# Nanobody variants against a YlxR family protein

The target was a YlxR family protein from Chloroflexota.

Target sequence: MAPKRRRGKHIPQRTCIGCRTVSSKWEMIRVVRTPDGVRVDPTRRLPGRGAYVHANRACWEAAFKRRAFAHALRTTLTQEDIQHLRAFMETLPHEPVNDATQTPTEQGG

Starting nanobody, numbered sequentially along the chain: EVQLVESGGGLVQPGGSLTLSCAASGFTSGILDMAWYRQAPGKKRELVAGILSDGTTDYMDSVKGRFTISRDNAKNSVYLQMNSLRAEDTAVYYCAALSLMRPPRLYWGQGTLVTVSS

Folding the sequences together gives this model.
Amino acid sequence: MAPKRRRGKHIPQRTCIGCRTVSSKWEMIRVVRTPDGVRVDPTRRLPGRGAYVHANRACWEAAFKRRAFAHALRTTLTQEDIQHLRAFMETLPHEPVNDATQTPTEQGG
Amino acid sequence: EVQLVESGGGLVQPGGSLTLSCAASGFTSGILDMAWYRQAPGKKRELVAGILSDGTTDYMDSVKGRFTISRDNAKNSVYLQMNSLRAEDTAVYYCAALSLMRPPRLYWGQGTLVTVSS
């Protein structure tokens, strides 16, 4: 029987293209280049080159400011790509804070 | 408007089990994928398990074999069966739904606390 990998001890890591720190890829949202454009892939179902960004708005804003999506995915972003990525960013919390202080239904627009 | 409400959290001993439920309301279309995330004190939110519209599931490595995500379309609900719970599973668990309409939107529930302690 092949040696079993340590359960929970080795977590795949990636560099967040927004803040440039390394952490578990499970803390990140995958974004992928497909033949139809750049897509958010939160369930990791899509094939292709992927980039990873923490699930918070600050990291996504940093990724836009640094033009990190196009660089990491080796492609040019179309207007549609940018619209999709920005729309997804707007659903994310501003930063990873205690959930008692972040209520998605309390803060209107 | 999509609204997600989690329930089933609580205090449980190591090795115990819990079933989390997520009731979705206010949707008619556009919710294709659903998932459970969790956030432990002082840590970033992380994907635990996802279930696609076609029923395909995926899990983070540390919960494979212990957690099972499922959905019940008749009740518009998604479940997370958590077995063999450990202290490291202590977190607030959030239901999430990804609408693939343009623009795509990720909806979050309020969260339900799971505490695994002796």
């Amino acid at each position: 029987m092949a040696p079993k990998r340590r359960r929970g001890k080795h977590i795949p890591q990636r560099t967040c293209i927004g803040c440039r720190t390394v952490s578990s890829k499970w803390e990140m949202i995958r974004v992928v280049r497909t033949p139809d454009g750049v897509r958010v892939d939160p369930t990791r179902r899509l094939p292709g080159r992927g980039a990873y960004v923490h699930a918070n708005r600050a990291c996504w804003e940093a990724a836009f400011k640094r033009r990190a999506f196009a660089h990491a995915l080796r492609t040019t972003l179309t207007q549609e790509d940018i619209q999709h990525l920005r729309a997804f960013m707007e659903t994310l919390p501003h930063e990873p804070v205690n959930d008692a202080t972040q209520t998605p239904t309390e803060q209107g627009g | 408007e999509v609204q997600l409400v989690e329930s089933g959290g609580g205090l449980v001993q190591p090795g115990g089990s819990l079933t989390l439920s997520c009731a979705a309301s206010g949707f008619t279309s556009g919710i294709l994928d659903m998932a459970w995330y969790r956030q432990a004190p002082g840590k970033k939110r992380e994907l635990v398990a996802g279930i696609l519209s076609d029923g395909t599931t995926d899990y983070m490595d540390s919960v494979k074999g212990r957690f099972t995500i499922s959905r019940d379309n008749a009740k518009n609900s998604v479940y997370l069966q958590m077995n063999s719970l450990r202290a490291e599973d202590t977190a607030v668990y959030y239901c999430a739904a990804l609408s693939l309409m343009r623009p795509p939107r990720l909806y979050w529930g309020q969260g339900t606390l799971v505490t695994v302690s002796s």

All structures and binding outcomes described here were computed, and none was measured.

Variant 1. Pro103→Arg, in CDR3, ranked worse than the starting design, which remained the parent. The proline had no stable contact with the target, and the variant could not be placed with confidence, so the contacts did not explain the result. One possibility was that the rigid proline ring helped to shape the loop.

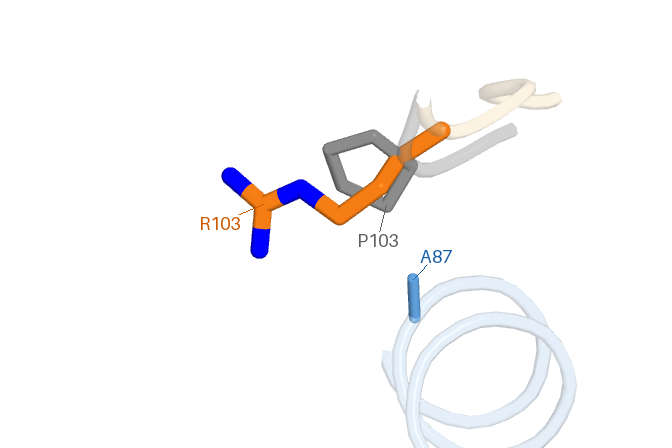
Pro103→Arg near target Ala87, with the variant laid onto the parent's pose, the old side chain in gray, the new one in orange and the target in blue. Dashes in these pictures mark polar contacts in a single prediction; the description keeps to bonds found in a majority of the models.

Variant 2. Ser29→Phe + Gly30→Ser + Leu106→Phe was predicted to be strongly advantageous and became the parent. In CDR3, Leu106 had rested against target Phe88. In a shifted pose, Phe106 kept that contact, reached target Pro42 and made a backbone hydrogen bond to target Thr91. Positions 29 and 30, in CDR1, had no lasting contact with the target before or after. Because the mutations came together, the gain could not be assigned to any one of them.

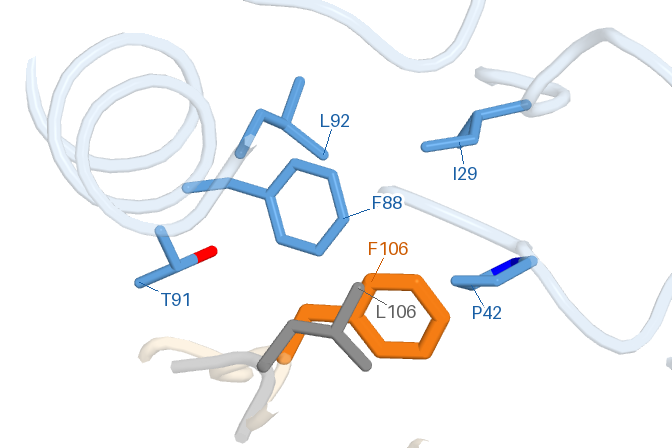
Leu106→Phe with target Ile29, Pro42, Phe88, Thr91 and Leu92.

Variant 3. Tyr59→Arg, in CDR2, ranked worse and was not kept. Both side chains only grazed target Trp26. The pose moved, giving binder Tyr37, Leu47 and Trp108 new contacts with target Pro42, Arg44 and Thr91, respectively, while binder Arg102 lost a salt bridge to target Glu80. The cost may have come from this rearrangement, since little changed at the mutated site.

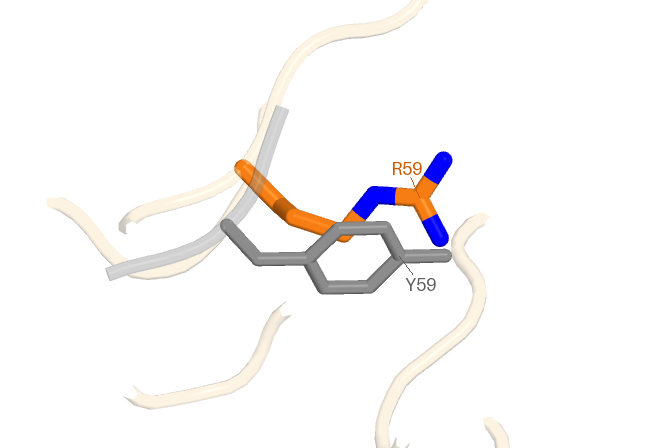
Tyr59→Arg, with no target residue close enough to be drawn.

Variant 4. With Pro104→Ile, the design ranked better and became the parent. This CDR3 proline had only brushed target Phe88. The isoleucine also lightly touched target Arg39 and Val40, and nearby binder Phe106 gained packing against target Ile29. A branched hydrophobic side chain on a less restricted backbone may have let the loop settle against this largely nonpolar surface.

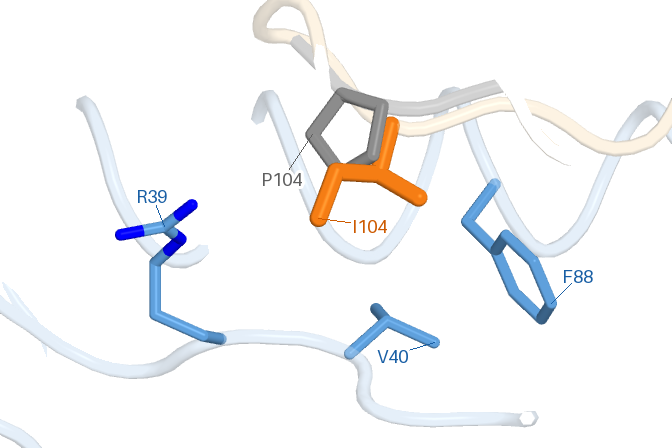
Pro104→Ile with target Arg39, Val40 and Phe88.

Variant 5. Asp58→Thr + Leu100→Ala + Phe106→His was predicted to be severely damaging and was dropped. In the parent, CDR2 Asp58 lay against target Trp26, CDR3 Leu100 grazed target Arg45, and Phe106 packed among target Ile29, Pro42 and Phe88. The variant had no reliable pose. A polar histidine plausibly suited that hydrophobic patch poorly, but its effect could not be separated from those of the other mutations.

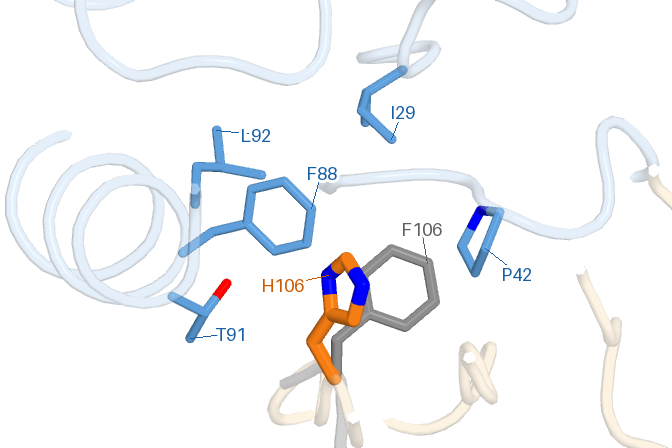
Phe106→His with target Ile29, Pro42, Phe88, Thr91 and Leu92.

Variant 6. Asp33→His, in CDR1, ranked far worse than the parent. The aspartate had packed against target Thr43, hydrogen-bonded to it and formed a salt bridge with target Arg45. Histidine instead made a hydrogen bond to the backbone of target Pro42. The pose shifted, and binder Leu52 and Ser53 both lost their contacts with target Arg45. The small, negatively charged side chain therefore appeared to organize a group of interactions around this arginine.

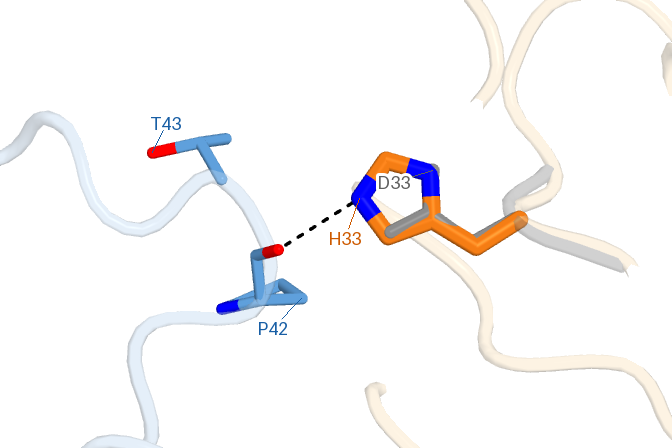
Asp33→His with target Pro42 and Thr43, the parent laid onto the variant's pose.

Variant 7. Ser53→Lys + Leu100→Lys + Phe106→Tyr ranked far worse, leaving the parent unchanged. CDR2 Ser53 had hydrogen-bonded to target Arg45, and Leu100 had lightly touched the same residue. No dependable model of the complex emerged. The lysines may have been repelled by the arginine, or the tyrosine hydroxyl may have been hard to accommodate in the nonpolar site of Phe106. This variant could not distinguish between those explanations.

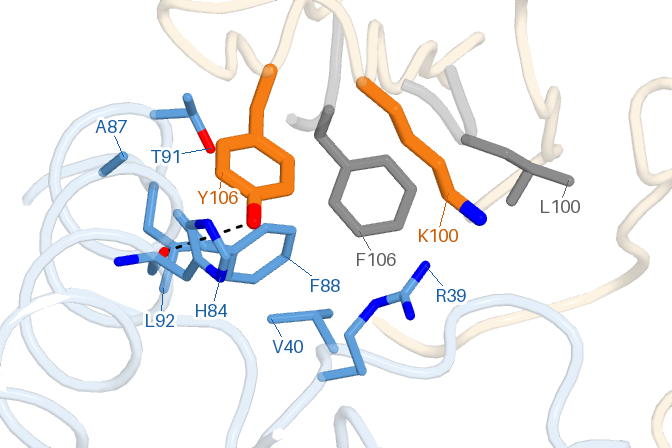
Phe106→Tyr and Leu100→Lys with target Arg39, Val40, His84, Ala87, Phe88, Thr91 and Leu92.

Variant 8. The prediction for Tyr59→Glu was strongly damaging, and the tyrosine stayed. It had made only a glancing contact with target Trp26, and the variant's pose was uncertain, so direct contacts did not account for the loss. As both arginine and glutamate ranked worse here, the aromatic ring may have supported the nanobody's own structure around CDR2.

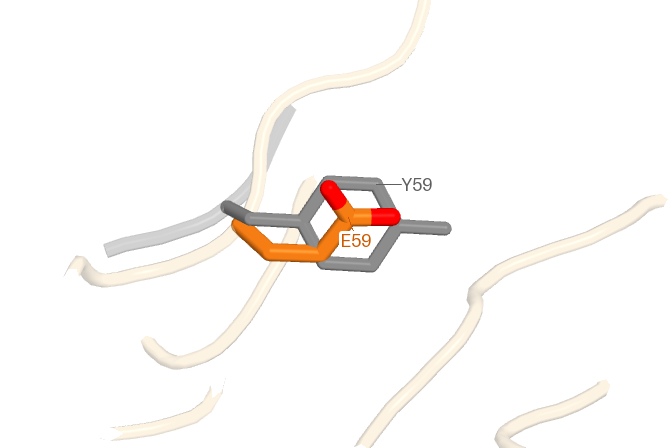
Tyr59→Glu, with no target residue within drawing distance.

Variant 9. Phe106→Val ranked far worse and was set aside. Valine still touched target Phe88, but packing against target Ile29 and Pro42 and the backbone hydrogen bond to target Thr91 were gone. In the altered pose, binder Tyr37 contacted target Ile29 and Pro42, and binder Asp33 packed against target Arg45. However, binder Ser53 lost its hydrogen bond to that arginine, and binder Arg105 came away from target Thr91. Valine, which branches next to the backbone, was probably too short to hold CDR3 in its earlier position.

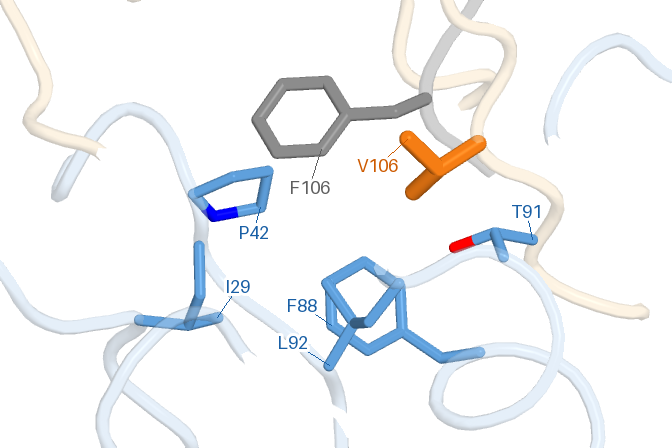
Phe106→Val with target Ile29, Pro42, Phe88, Thr91 and Leu92.

Variant 10. Arg105→Asp, a charge reversal in CDR3, was predicted to be very damaging and was not carried forward. The arginine had lain against target Thr91, a helix residue, and no trustworthy pose was obtained for the variant. Aspartate lacks the long aliphatic stretch that lets arginine pack against a surface, although the effects of length and charge could not be told apart.

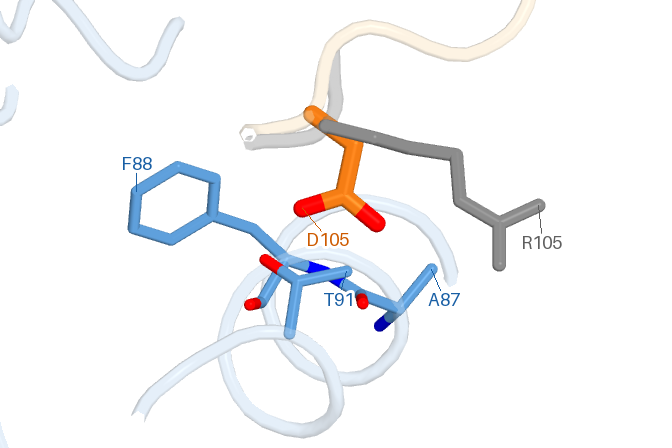
Arg105→Asp with target Ala87, Phe88 and Thr91, the variant laid onto the parent's pose.

Variant 11. Phe106→Leu, a return to the starting residue, ranked better and gave the new parent. Leucine gave up packing against target Ile29 and Pro42, but kept the contact with target Phe88 and the backbone hydrogen bond to target Thr91. Binder Ile104 now packed against Phe88 as well. Leucine may have been long enough to preserve the backbone position that valine lost, while leaving more room for Ile104 than phenylalanine did. This suggested that the CDR1 mutations had contributed in variant 2, though they were never tested alone and position 104 had since changed.

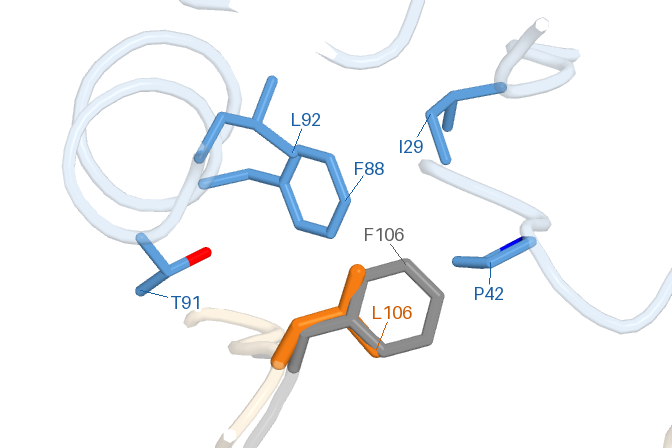
Phe106→Leu with target Ile29, Pro42, Phe88, Thr91 and Leu92.

Variant 12. Leu100→Thr was predicted to be damaging, so the leucine was retained. It had only skimmed target Arg45, and threonine made no persistent contact with the target. So small a change in contacts did not fully explain the outcome, and an effect on the shape of CDR3 remained possible.

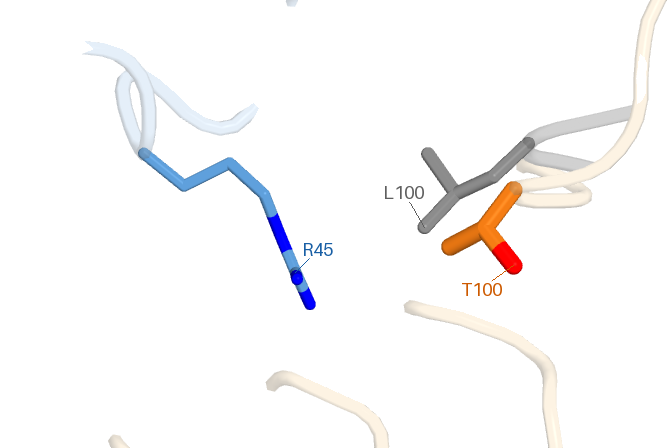
Leu100→Thr with target Arg45.

Variant 13. After Leu52→Asn in CDR2, the design ranked far worse than the parent. Leucine had packed against Thr43 and Arg45 in a target loop, whereas asparagine scarcely reached the arginine. Binder Asp33 also lost its hydrogen bond to target Thr43, and binder Pro103 lost contact with target His84 and Ala87. Asparagine is shaped much like leucine but is polar, which suggested that this loop favored a nonpolar surface to lie against.

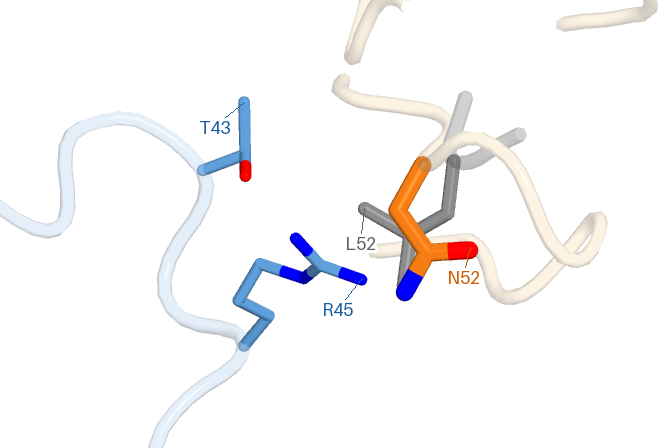
Leu52→Asn with target Thr43 and Arg45.

Variant 14. Ser53→Gly was predicted to be highly damaging and was discarded. The serine's hydrogen bond to target Arg45 disappeared and the pose changed. Binder Asp33 lost both its hydrogen bond to target Thr43 and its salt bridge to target Arg45, while binder Arg102 left target His84. The serine probably helped to position the arginine for Asp33, and glycine may also have loosened CDR2.

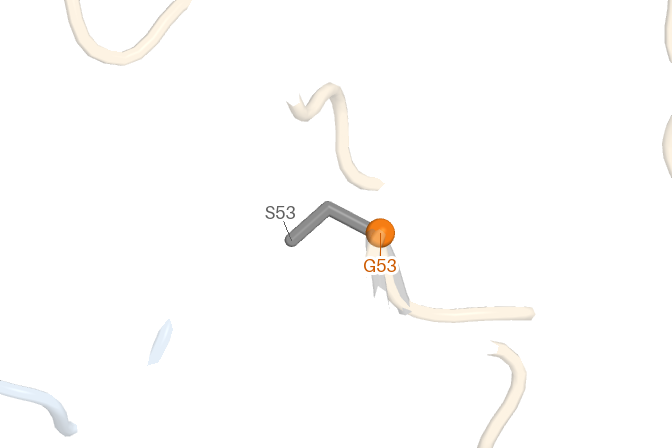
Ser53→Gly, with the parent laid onto the variant's pose and no target residue near enough to be drawn.

Variant 15. Leu52→Ala ranked far worse, and the parent stood. Packing against target Thr43 and Arg45 shrank to a faint contact with the arginine. The hydrogen bonds from binder Asp33 to target Thr43 and from binder Ser53 to target Arg45 were lost, as was the contact of binder Pro103 with target His84. Taken with the asparagine result, this implied that position 52 needed bulk as well as nonpolar character.

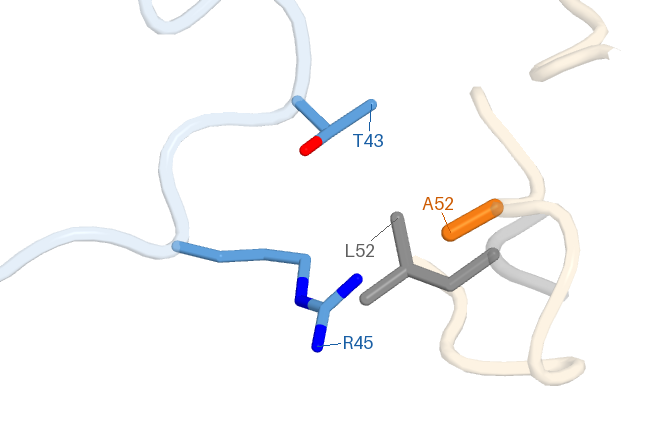
Leu52→Ala with target Thr43 and Arg45.

Variant 16. Asp58→Met was predicted to be tolerated, ranking about level with the parent, which it did not replace. In this parent the aspartate had only marginal contacts with target Trp26 and Arg44, and methionine lay against target Thr43 instead. The negative charge appeared dispensable here, and the new packing brought no clear benefit.

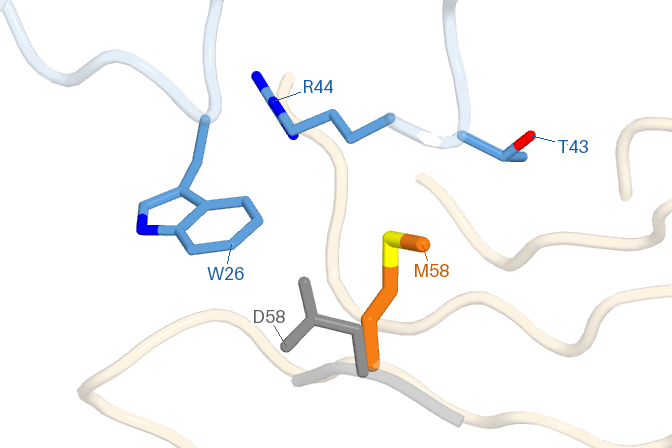
Asp58→Met with target Trp26, Thr43 and Arg44.

The best design overall was variant 11, which differed from the start by Ser29→Phe + Gly30→Ser + Pro104→Ile. It ranked far better than the starting nanobody, and its interface was predicted with confidence.

Final sequence: EVQLVESGGGLVQPGGSLTLSCAASGFTFSILDMAWYRQAPGKKRELVAGILSDGTTDYMDSVKGRFTISRDNAKNSVYLQMNSLRAEDTAVYYCAALSLMRPIRLYWGQGTLVTVSS

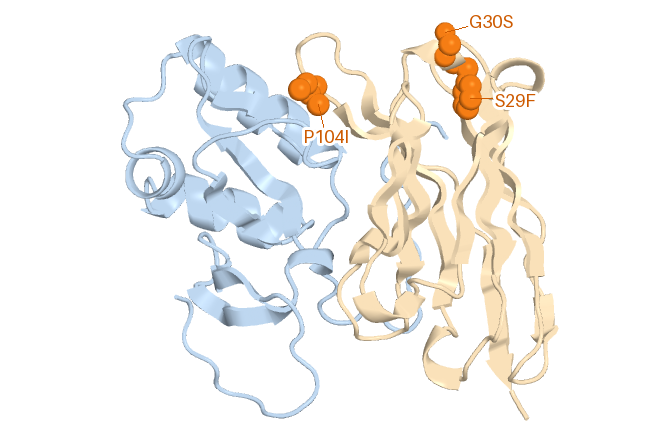
The whole final complex, with the target in pale blue, the binder in pale orange and binder Phe29, Ser30 and Ile104 as orange spheres.

At the target loop bearing Thr43 and Arg45, the predictions favored an acidic residue at binder position 33, a bulky nonpolar one at 52 and a small hydrogen-bonding one at 53. Asp33, Leu52 and Ser53 seemed to act as a unit, since replacing any of them also disturbed a partner's contacts. Binder Leu98 covered the adjacent target Pro42.

Along the target helix bearing His84, Ala87, Phe88 and Thr91, the predictions favored a CDR3 with rigid Pro103, hydrophobic Ile104, long Arg105 and medium-sized, nonpolar Leu106, whose backbone hydrogen-bonded to Thr91. With Ile104 present, leucine at 106 ranked above phenylalanine, and valine far below it. The framework also contributed, with binder Leu47 on target Trp26, Lys44 paired with target Glu95, and Trp108 against target Thr91 and Pro93, although these positions were not varied.

The predictions also favored keeping binder Tyr59 and Leu100 despite their light contacts, while Phe29 and Ser30 were supported only as part of a combination. Position 58 accepted either aspartate or methionine. The substitutions to avoid, as modelled, were histidine at 33, small or polar residues at 52, glycine at 53, either charge at 59, threonine at 100, arginine at 103, aspartate at 105 and valine at 106.